# Substitutions in a nanobody designed against NapF

The starting design was a 122-residue nanobody (VHH) whose three binding loops, the CDRs, lay against a loop-rich surface of the ferredoxin-type protein NapF from Pseudomonadota. All structures and binding outcomes described here were computed, not measured.

Target sequence: MQFLRGDFNGKETPLRPPWAIAESLFTEICTNCGECISHCPTHIIKSARANFPVIDFSSGECLFCEQCVDVCKPQALLKSRAETPWAIKASINETTCIAYQGVECRSCFDPCEARAIQMPPRLGGISVPVLNSNDCTGCGACFSLCPVQAITMKHLSAIQ

Starting nanobody: EVQLVESGGGLVQPGGSLRLSCAASGFTFSSYSMSWVRQAPGKGLEWIGRIFRHGITIYNPSLKSLVTISRDNSKNTLYLQMNSLRAEDTATYYCARNLRPYNLYSVENYIWGQGTTVTVSS

This is the structural model for those sequences.
Amino acid sequence: MQFLRGDFNGKETPLRPPWAIAESLFTEICTNCGECISHCPTHIIKSARANFPVIDFSSGECLFCEQCVDVCKPQALLKSRAETPWAIKASINETTCIAYQGVECRSCFDPCEARAIQMPPRLGGISVPVLNSNDCTGCGACFSLCPVQAITMKHLSAIQ
Amino acid sequence: EVQLVESGGGLVQPGGSLRLSCAASGFTFSSYSMSWVRQAPGKGLEWIGRIFRHGITIYNPSLKSLVTISRDNSKNTLYLQMNSLRAEDTATYYCARNLRPYNLYSVENYIWGQGTTVTVSS
């Protein structure tokens, strides 16, 4: 059996706050000061291993408000001219999603301001959520609202 | 069609207060963050603040003591409360819907109202 024993989930690539510099540099530049944690208005930035910050979407969504960038004196969070805030995307587990099982649900669609989640009409059936990852900002609004936890938030490379 | 209509502007004395309203239609208001922006005569656009769908607000630091943004999703209405007004607060005030959540400062990422003029003068 050619099982891919090197299959790692996204836990090895931590979810850093938005506009984080490359992960290899992030751990060299971040001073573990905690300013981004205390200034996040939705409280989604938590202290993790070695007191480095990580995103925990279970407590809310990223507003892309730049408060964490503004207080990051060492510039481990640094907004560059052309960069998107991060490579984090949502994905929907169709096996777990109750809409795919025939139960009416719009919990992930309603908060999706980027309109990355659509509910196209279906003949004779309940609409199901369809997510376009190219349009997804990775804000996490859909994550905590899913009643069956069918949403995952991972870096784009881990989704492919 | 998306429409944003501001009202409540007018003449006010220094030190006064004023509440602006923005009536929204043509979209699901409760699903979008909304912004207030102003433009003083002969000046560029100045971002005032943004309110998210669940009521959290982020303000321009230079204005945060002057203004309060609120929304009533049941009335599809956005509000701007301004207090302790000064002559330099004379401007046209716009409400705007953000087209992209993370591009706060790019004007091509907003849908704009027509504006309402506030004049602060003794």

Numbering runs sequentially along each chain and follows no antibody scheme. In CDR1, Ser31 hydrogen-bonded to the backbone of target Asp110, while Tyr32 and Ser33 met target Glu113. In CDR2, Phe52 and Ile56 rested on target Leu63, Ile58 lay against target Cys65, and Arg53 paired with target Glu61. Tyr102 of CDR3 sat among target Phe64, Pro85 and Thr137.

Each candidate was built from, and compared with, the best design so far, called the template. All substitutions were in the nanobody.

## 1. F52N

Phe52 leaned on target Leu63. The F52N change was predicted to decrease affinity sharply. No reliable pose emerged, so new contacts could not be read, but a small polar amide probably could not replace a ring against leucine.

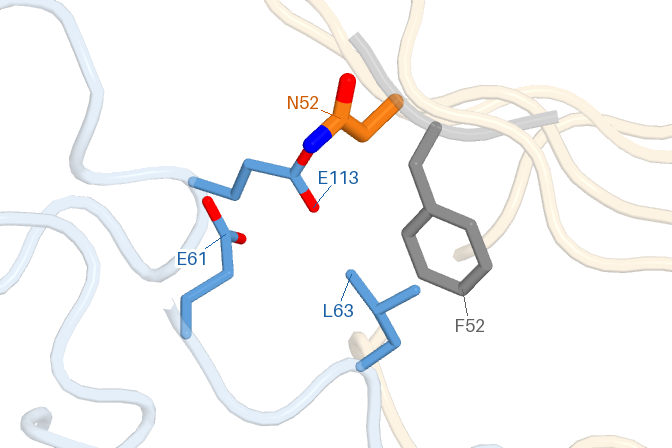
F52N, with the old side chain in gray, the new one in orange, and target Glu61, Leu63 and Glu113 in blue. Throughout, dashed lines are the polar contacts of just the one model drawn; the text follows the consensus of the predictions, so the two can differ.

## 2. H54L

His54 in CDR2 only grazed target Glu61 and Leu63. With H54L, the modelled complex seemed about as tightly bound, and the template stayed. Leu54 brushed Glu61, suggesting a peripheral position, and new packing elsewhere against target Gln67, Thr84 and Ala114 brought no evident benefit.

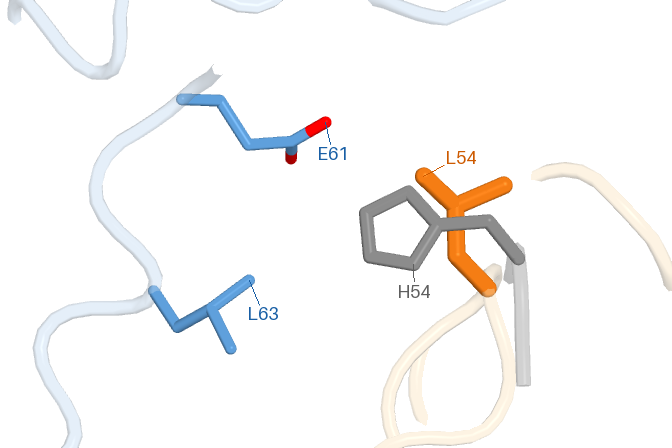
H54L beside target Glu61 and Leu63.

## 3. S31N+N98Y

Ser31 bonded to the backbone of target Asp110, and Asn98 in CDR3 scarcely reached target Glu113. Once S31N+N98Y was made, the binder was expected to grip more loosely than the template. Both new side chains made only glancing contact. Losing the serine's hydrogen bond was a plausible cause, although neither substitution was tested alone.

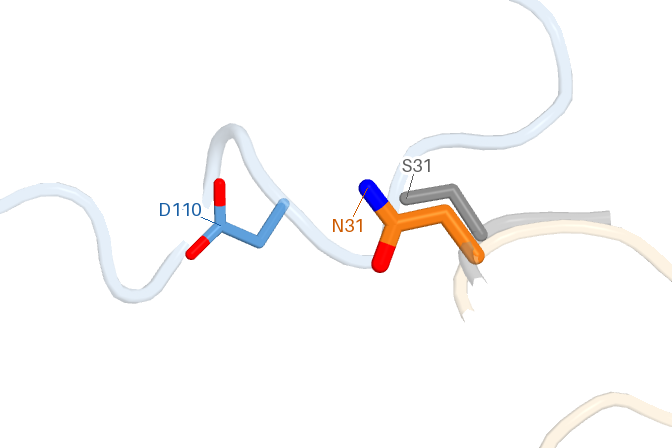
S31N beside target Asp110.

## 4. Y102I

Tyr102 nestled against target Phe64, Pro85 and Thr137. The model estimated that Y102I diminished binding. Ile102 kept the same neighbours, but CDR1 lost its Ser31 hydrogen bond and Tyr32 packing. A shorter, branched side chain may have seated the nanobody differently from the flat ring.

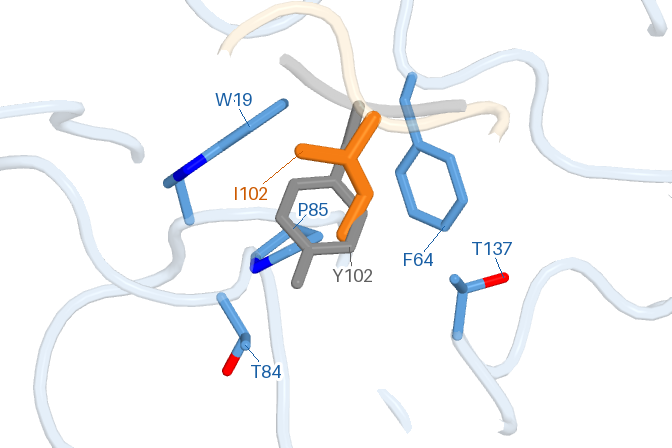
Y102I among target Trp19, Phe64, Thr84, Pro85 and Thr137.

## 5. Y32H+Y102W

Tyr32 lay against target Glu113, and Tyr102 covered the patch around target Phe64. Versus the template, Y32H+Y102W was predicted to be a roughly equal binder, and it was not kept. Trp102 added target Thr84 and the binder's Leu104 reached target Cys65, but His32 hardly met Glu113 and the Ser31 bond disappeared. Gains and losses may have cancelled.

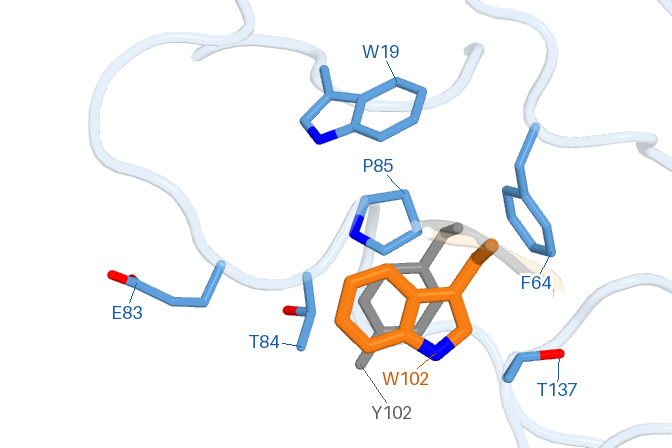
Y102W among target Phe64, Thr84, Pro85 and Thr137.

## 6. F52Y

Phe52 made a nonpolar contact with target Leu63. When introduced, F52Y improved predicted binding, and this candidate became the template. Tyr52 kept the packing and hydrogen-bonded to the Leu63 backbone, while the binder's Tyr102 picked up target Thr84. The likely advantage was a hydroxyl added without giving up the ring, which asparagine had lacked.

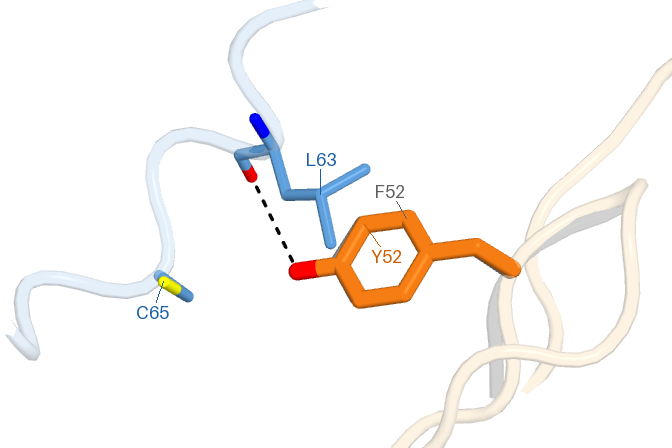
F52Y beside target Leu63 and Cys65.

## 7. N103G

Asn103 in CDR3 had no consistent contact with the target. The N103G change increased computed affinity and was carried forward. Gly103 only skimmed target Glu66, so contacts did not explain the gain. Glycine permits backbone angles that other residues resist, which may have eased the loop beside Tyr102.

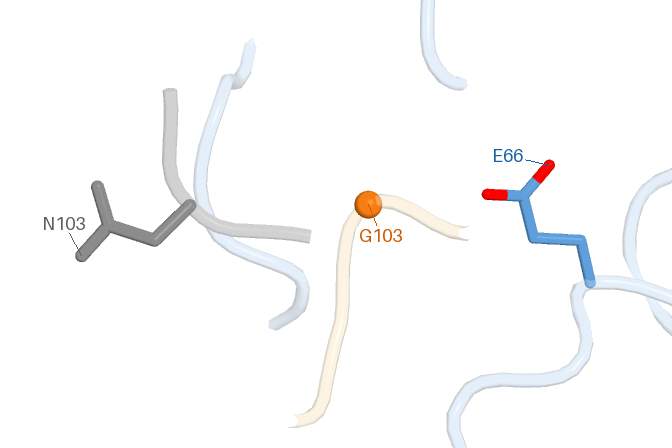
N103G near target Glu66, with the old binder laid onto the new pose.

## 8. I58M

Ile58 rested against target Cys65. With I58M, the modelled complex seemed more loosely bound. Met58 touched both Cys65 and target Gln67, but the binder's Pro101 came away from target Glu113. A flexible methionine may have cost more to hold in place than its extra reach returned.

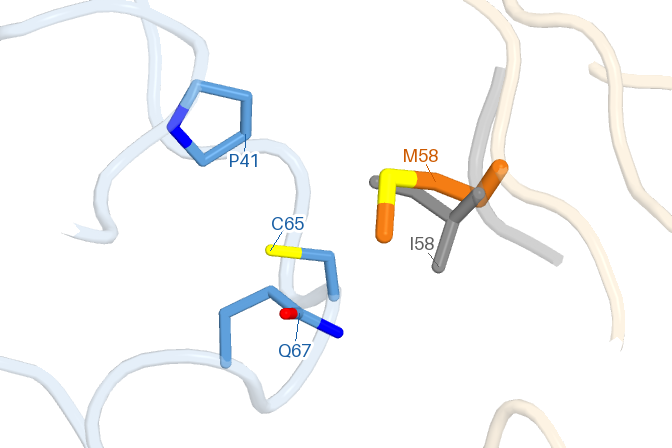
I58M near target Pro41, Cys65 and Gln67.

## 9. Y102S

Tyr102 now spanned target Phe64, Thr84, Pro85 and Thr137. Once Y102S was made, the binder was expected to grip far more loosely than the template. The model could not place it with confidence. Serine was presumably too small and polar to cover this largely nonpolar patch, which isoleucine had at least reached.

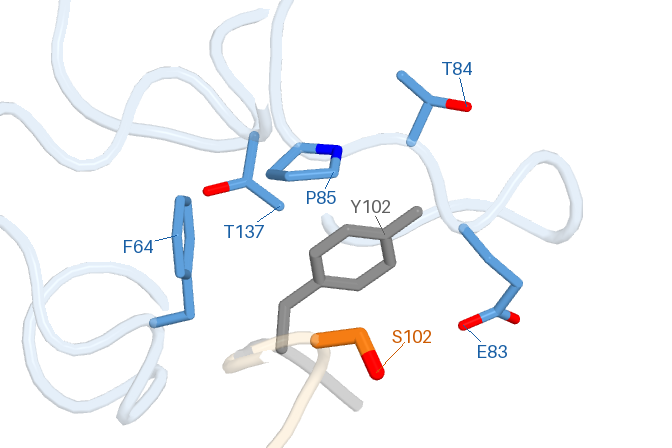
Y102S among target Phe64, Glu83, Thr84, Pro85 and Thr137.

## 10. S33F

Ser33 hydrogen-bonded to target Glu113 through both backbone and side chain. The model estimated that S33F greatly diminished binding. It found no dependable arrangement for the complex. A bulky ring probably crowded the glutamate and kept it from the CDR1 backbone.

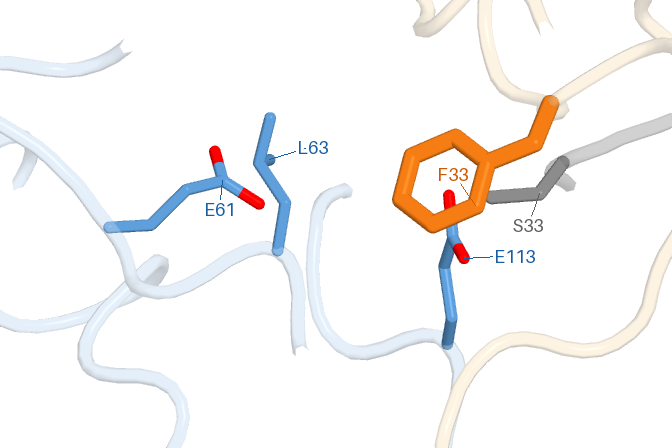
S33F near target Glu61, Leu63 and Glu113.

## 11. R53Y

Arg53 formed a salt bridge with target Glu61 and lay along target Pro111. Versus the template, R53Y was predicted to be much the weaker binder. Tyr53 still touched Pro111 and hydrogen-bonded to Glu61, but the binder's Ser31 and Tyr32 contacts were lost. A neutral hydrogen bond was apparently a poor replacement for a positive charge on this acidic surface.

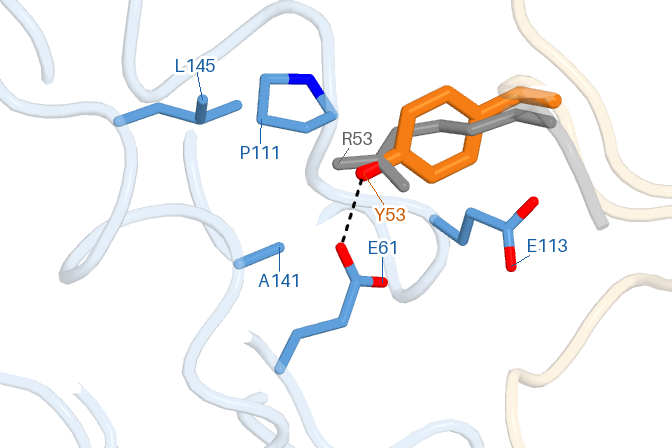
R53Y near target Glu61, Pro111 and Glu113.

## 12. R50W

Arg50 in CDR2 made no lasting target contact in this template. When introduced, R50W severely impaired predicted binding. Trp50 just brushed target Leu63, while the binder's Tyr32, His54 and Pro101 lost contacts with target Glu113, Glu61 and Phe64, respectively. The large ring may have disturbed all three loops, and removing a positive charge near Glu113 may also have hurt.

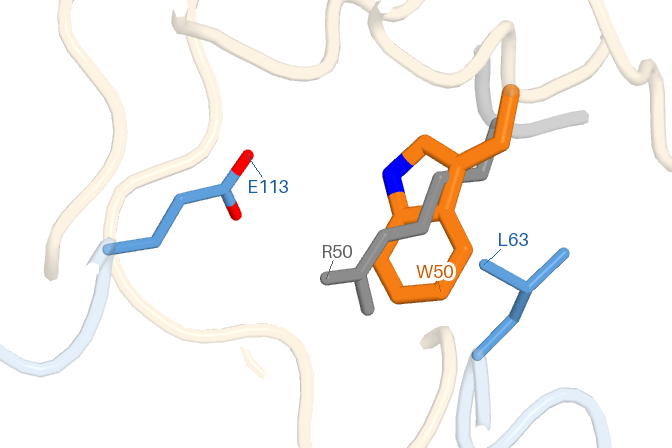
R50W near target Leu63 and Glu113.

## 13. H54L

In the current template, His54 hydrogen-bonded to target Glu61. The H54L change left computed affinity about the same and was not adopted. Leu54 only grazed Glu61 and Tyr52 lost its bond to the target backbone, while Ile56 gained packing against target Pro41. That packing may have offset the lost bonds, though the contacts did not settle this.

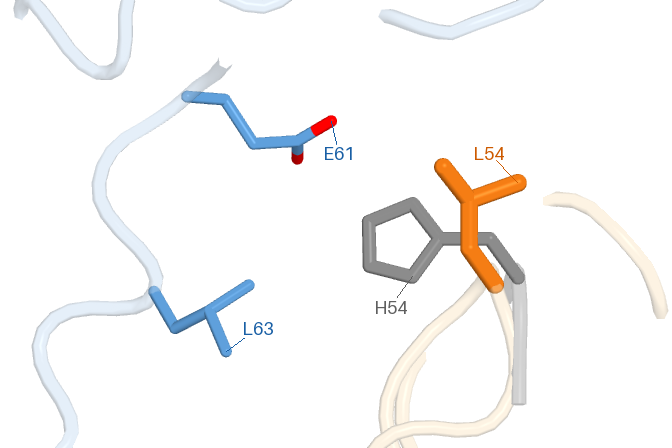
H54L alongside target Glu61 and Leu63.

## 14. S33G+N98Q

Ser33 held target Glu113 by backbone and hydroxyl, whereas Asn98 barely reached it. With S33G+N98Q, the modelled complex seemed more tightly bound, and the pair entered the template. Gly33 kept the backbone bond, Gln98 had no regular target contact, and the binder's Pro101 left target Phe64. The serine hydroxyl was thus dispensable here. Glycine may have given Glu113 more room, but neither substitution could be credited separately.

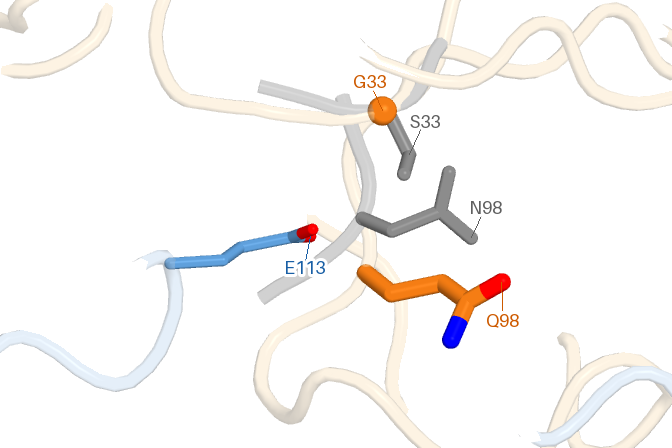
S33G+N98Q near target Glu113.

## 15. S31W+Y32E

Ser31 bonded to the backbone of target Asp110, and Tyr32 leaned on target Glu113. Once S31W+Y32E was made, the binder was expected to hold on more loosely than the template. Trp31 lay on target Asp110 and Pro111 without the hydrogen bond, and the binder's Arg53 lost Pro111. Glu32 formed a salt bridge with target Arg115 but sat close to Glu113, while the binder's Arg97 approached Arg115. Like-charge repulsion and lost contacts probably outweighed the new bridge, though each substitution's share was unknown.

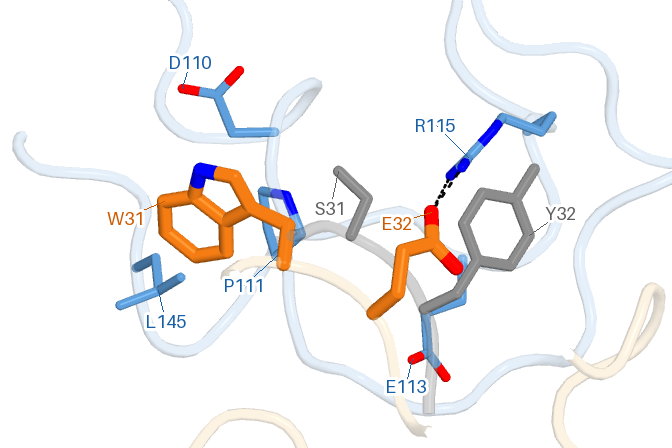
S31W+Y32E near target Asp110, Pro111, Glu113 and Arg115.

## 16. Y102W

Tyr102 still covered target Phe64, Thr84, Pro85 and Thr137. The model estimated that Y102W, made alone this time, diminished binding. Trp102 kept those neighbours and added target Trp19, but the binder's Pro101 traded target Glu113, Ala114 and Thr137 for Phe64. The larger ring seemingly gained contact at the expense of the adjacent proline.

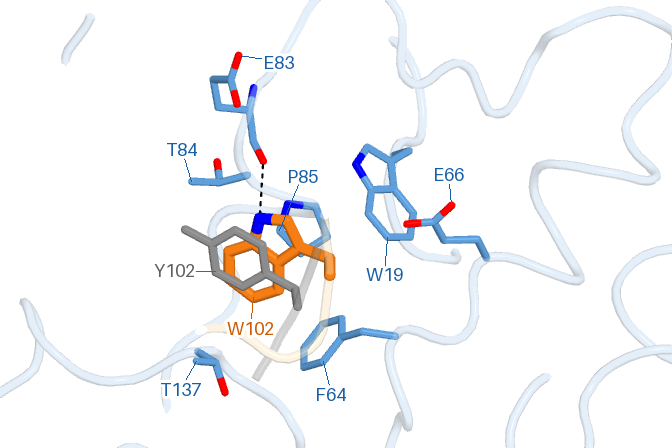
Y102W among target Trp19, Phe64, Thr84, Pro85 and Thr137.

## The resulting design and what the predictions favored

The best design was candidate 14, carrying S33G+F52Y+N98Q+N103G. It was predicted to bind far better than the starting nanobody, and its interface was modelled with confidence.

Final nanobody: EVQLVESGGGLVQPGGSLRLSCAASGFTFSSYGMSWVRQAPGKGLEWIGRIYRHGITIYNPSLKSLVTISRDNSKNTLYLQMNSLRAEDTATYYCARQLRPYGLYSVENYIWGQGTTVTVSS

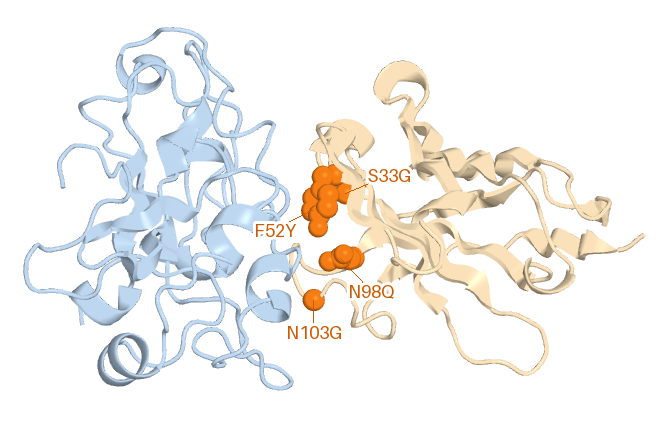
The whole final complex, with the target in pale blue, the binder in pale orange, and side chains that differ from the start as orange spheres.

Facing the target's acidic Glu61, Asp110 and Glu113, the predictions favored positive charges and hydrogen-bond donors. In the final nanobody, Arg53 and Arg50 formed salt bridges with Glu61 and Glu113, respectively. Ser31 bonded to the Asp110 backbone, Tyr32 lay against Glu113, and a very small residue at position 33 offered that glutamate its backbone.

On the target's less polar patches, they favored tyrosine at binder position 52, for both packing and hydrogen bonding with Leu63, and at position 102, to cover Phe64 and its neighbours. Isoleucine was preferred to methionine at 58 and glycine to asparagine at 103, while 54 accepted histidine or leucine.

The predictions argued against bulk at binder position 33, aromatic replacements for Arg50 or Arg53, loss of the ring at 52 or 102, and probably an acidic residue beside target Glu113. Reaching more of the target with a larger side chain, as tryptophan did at 102, brought no predicted gain when existing contacts were lost in exchange.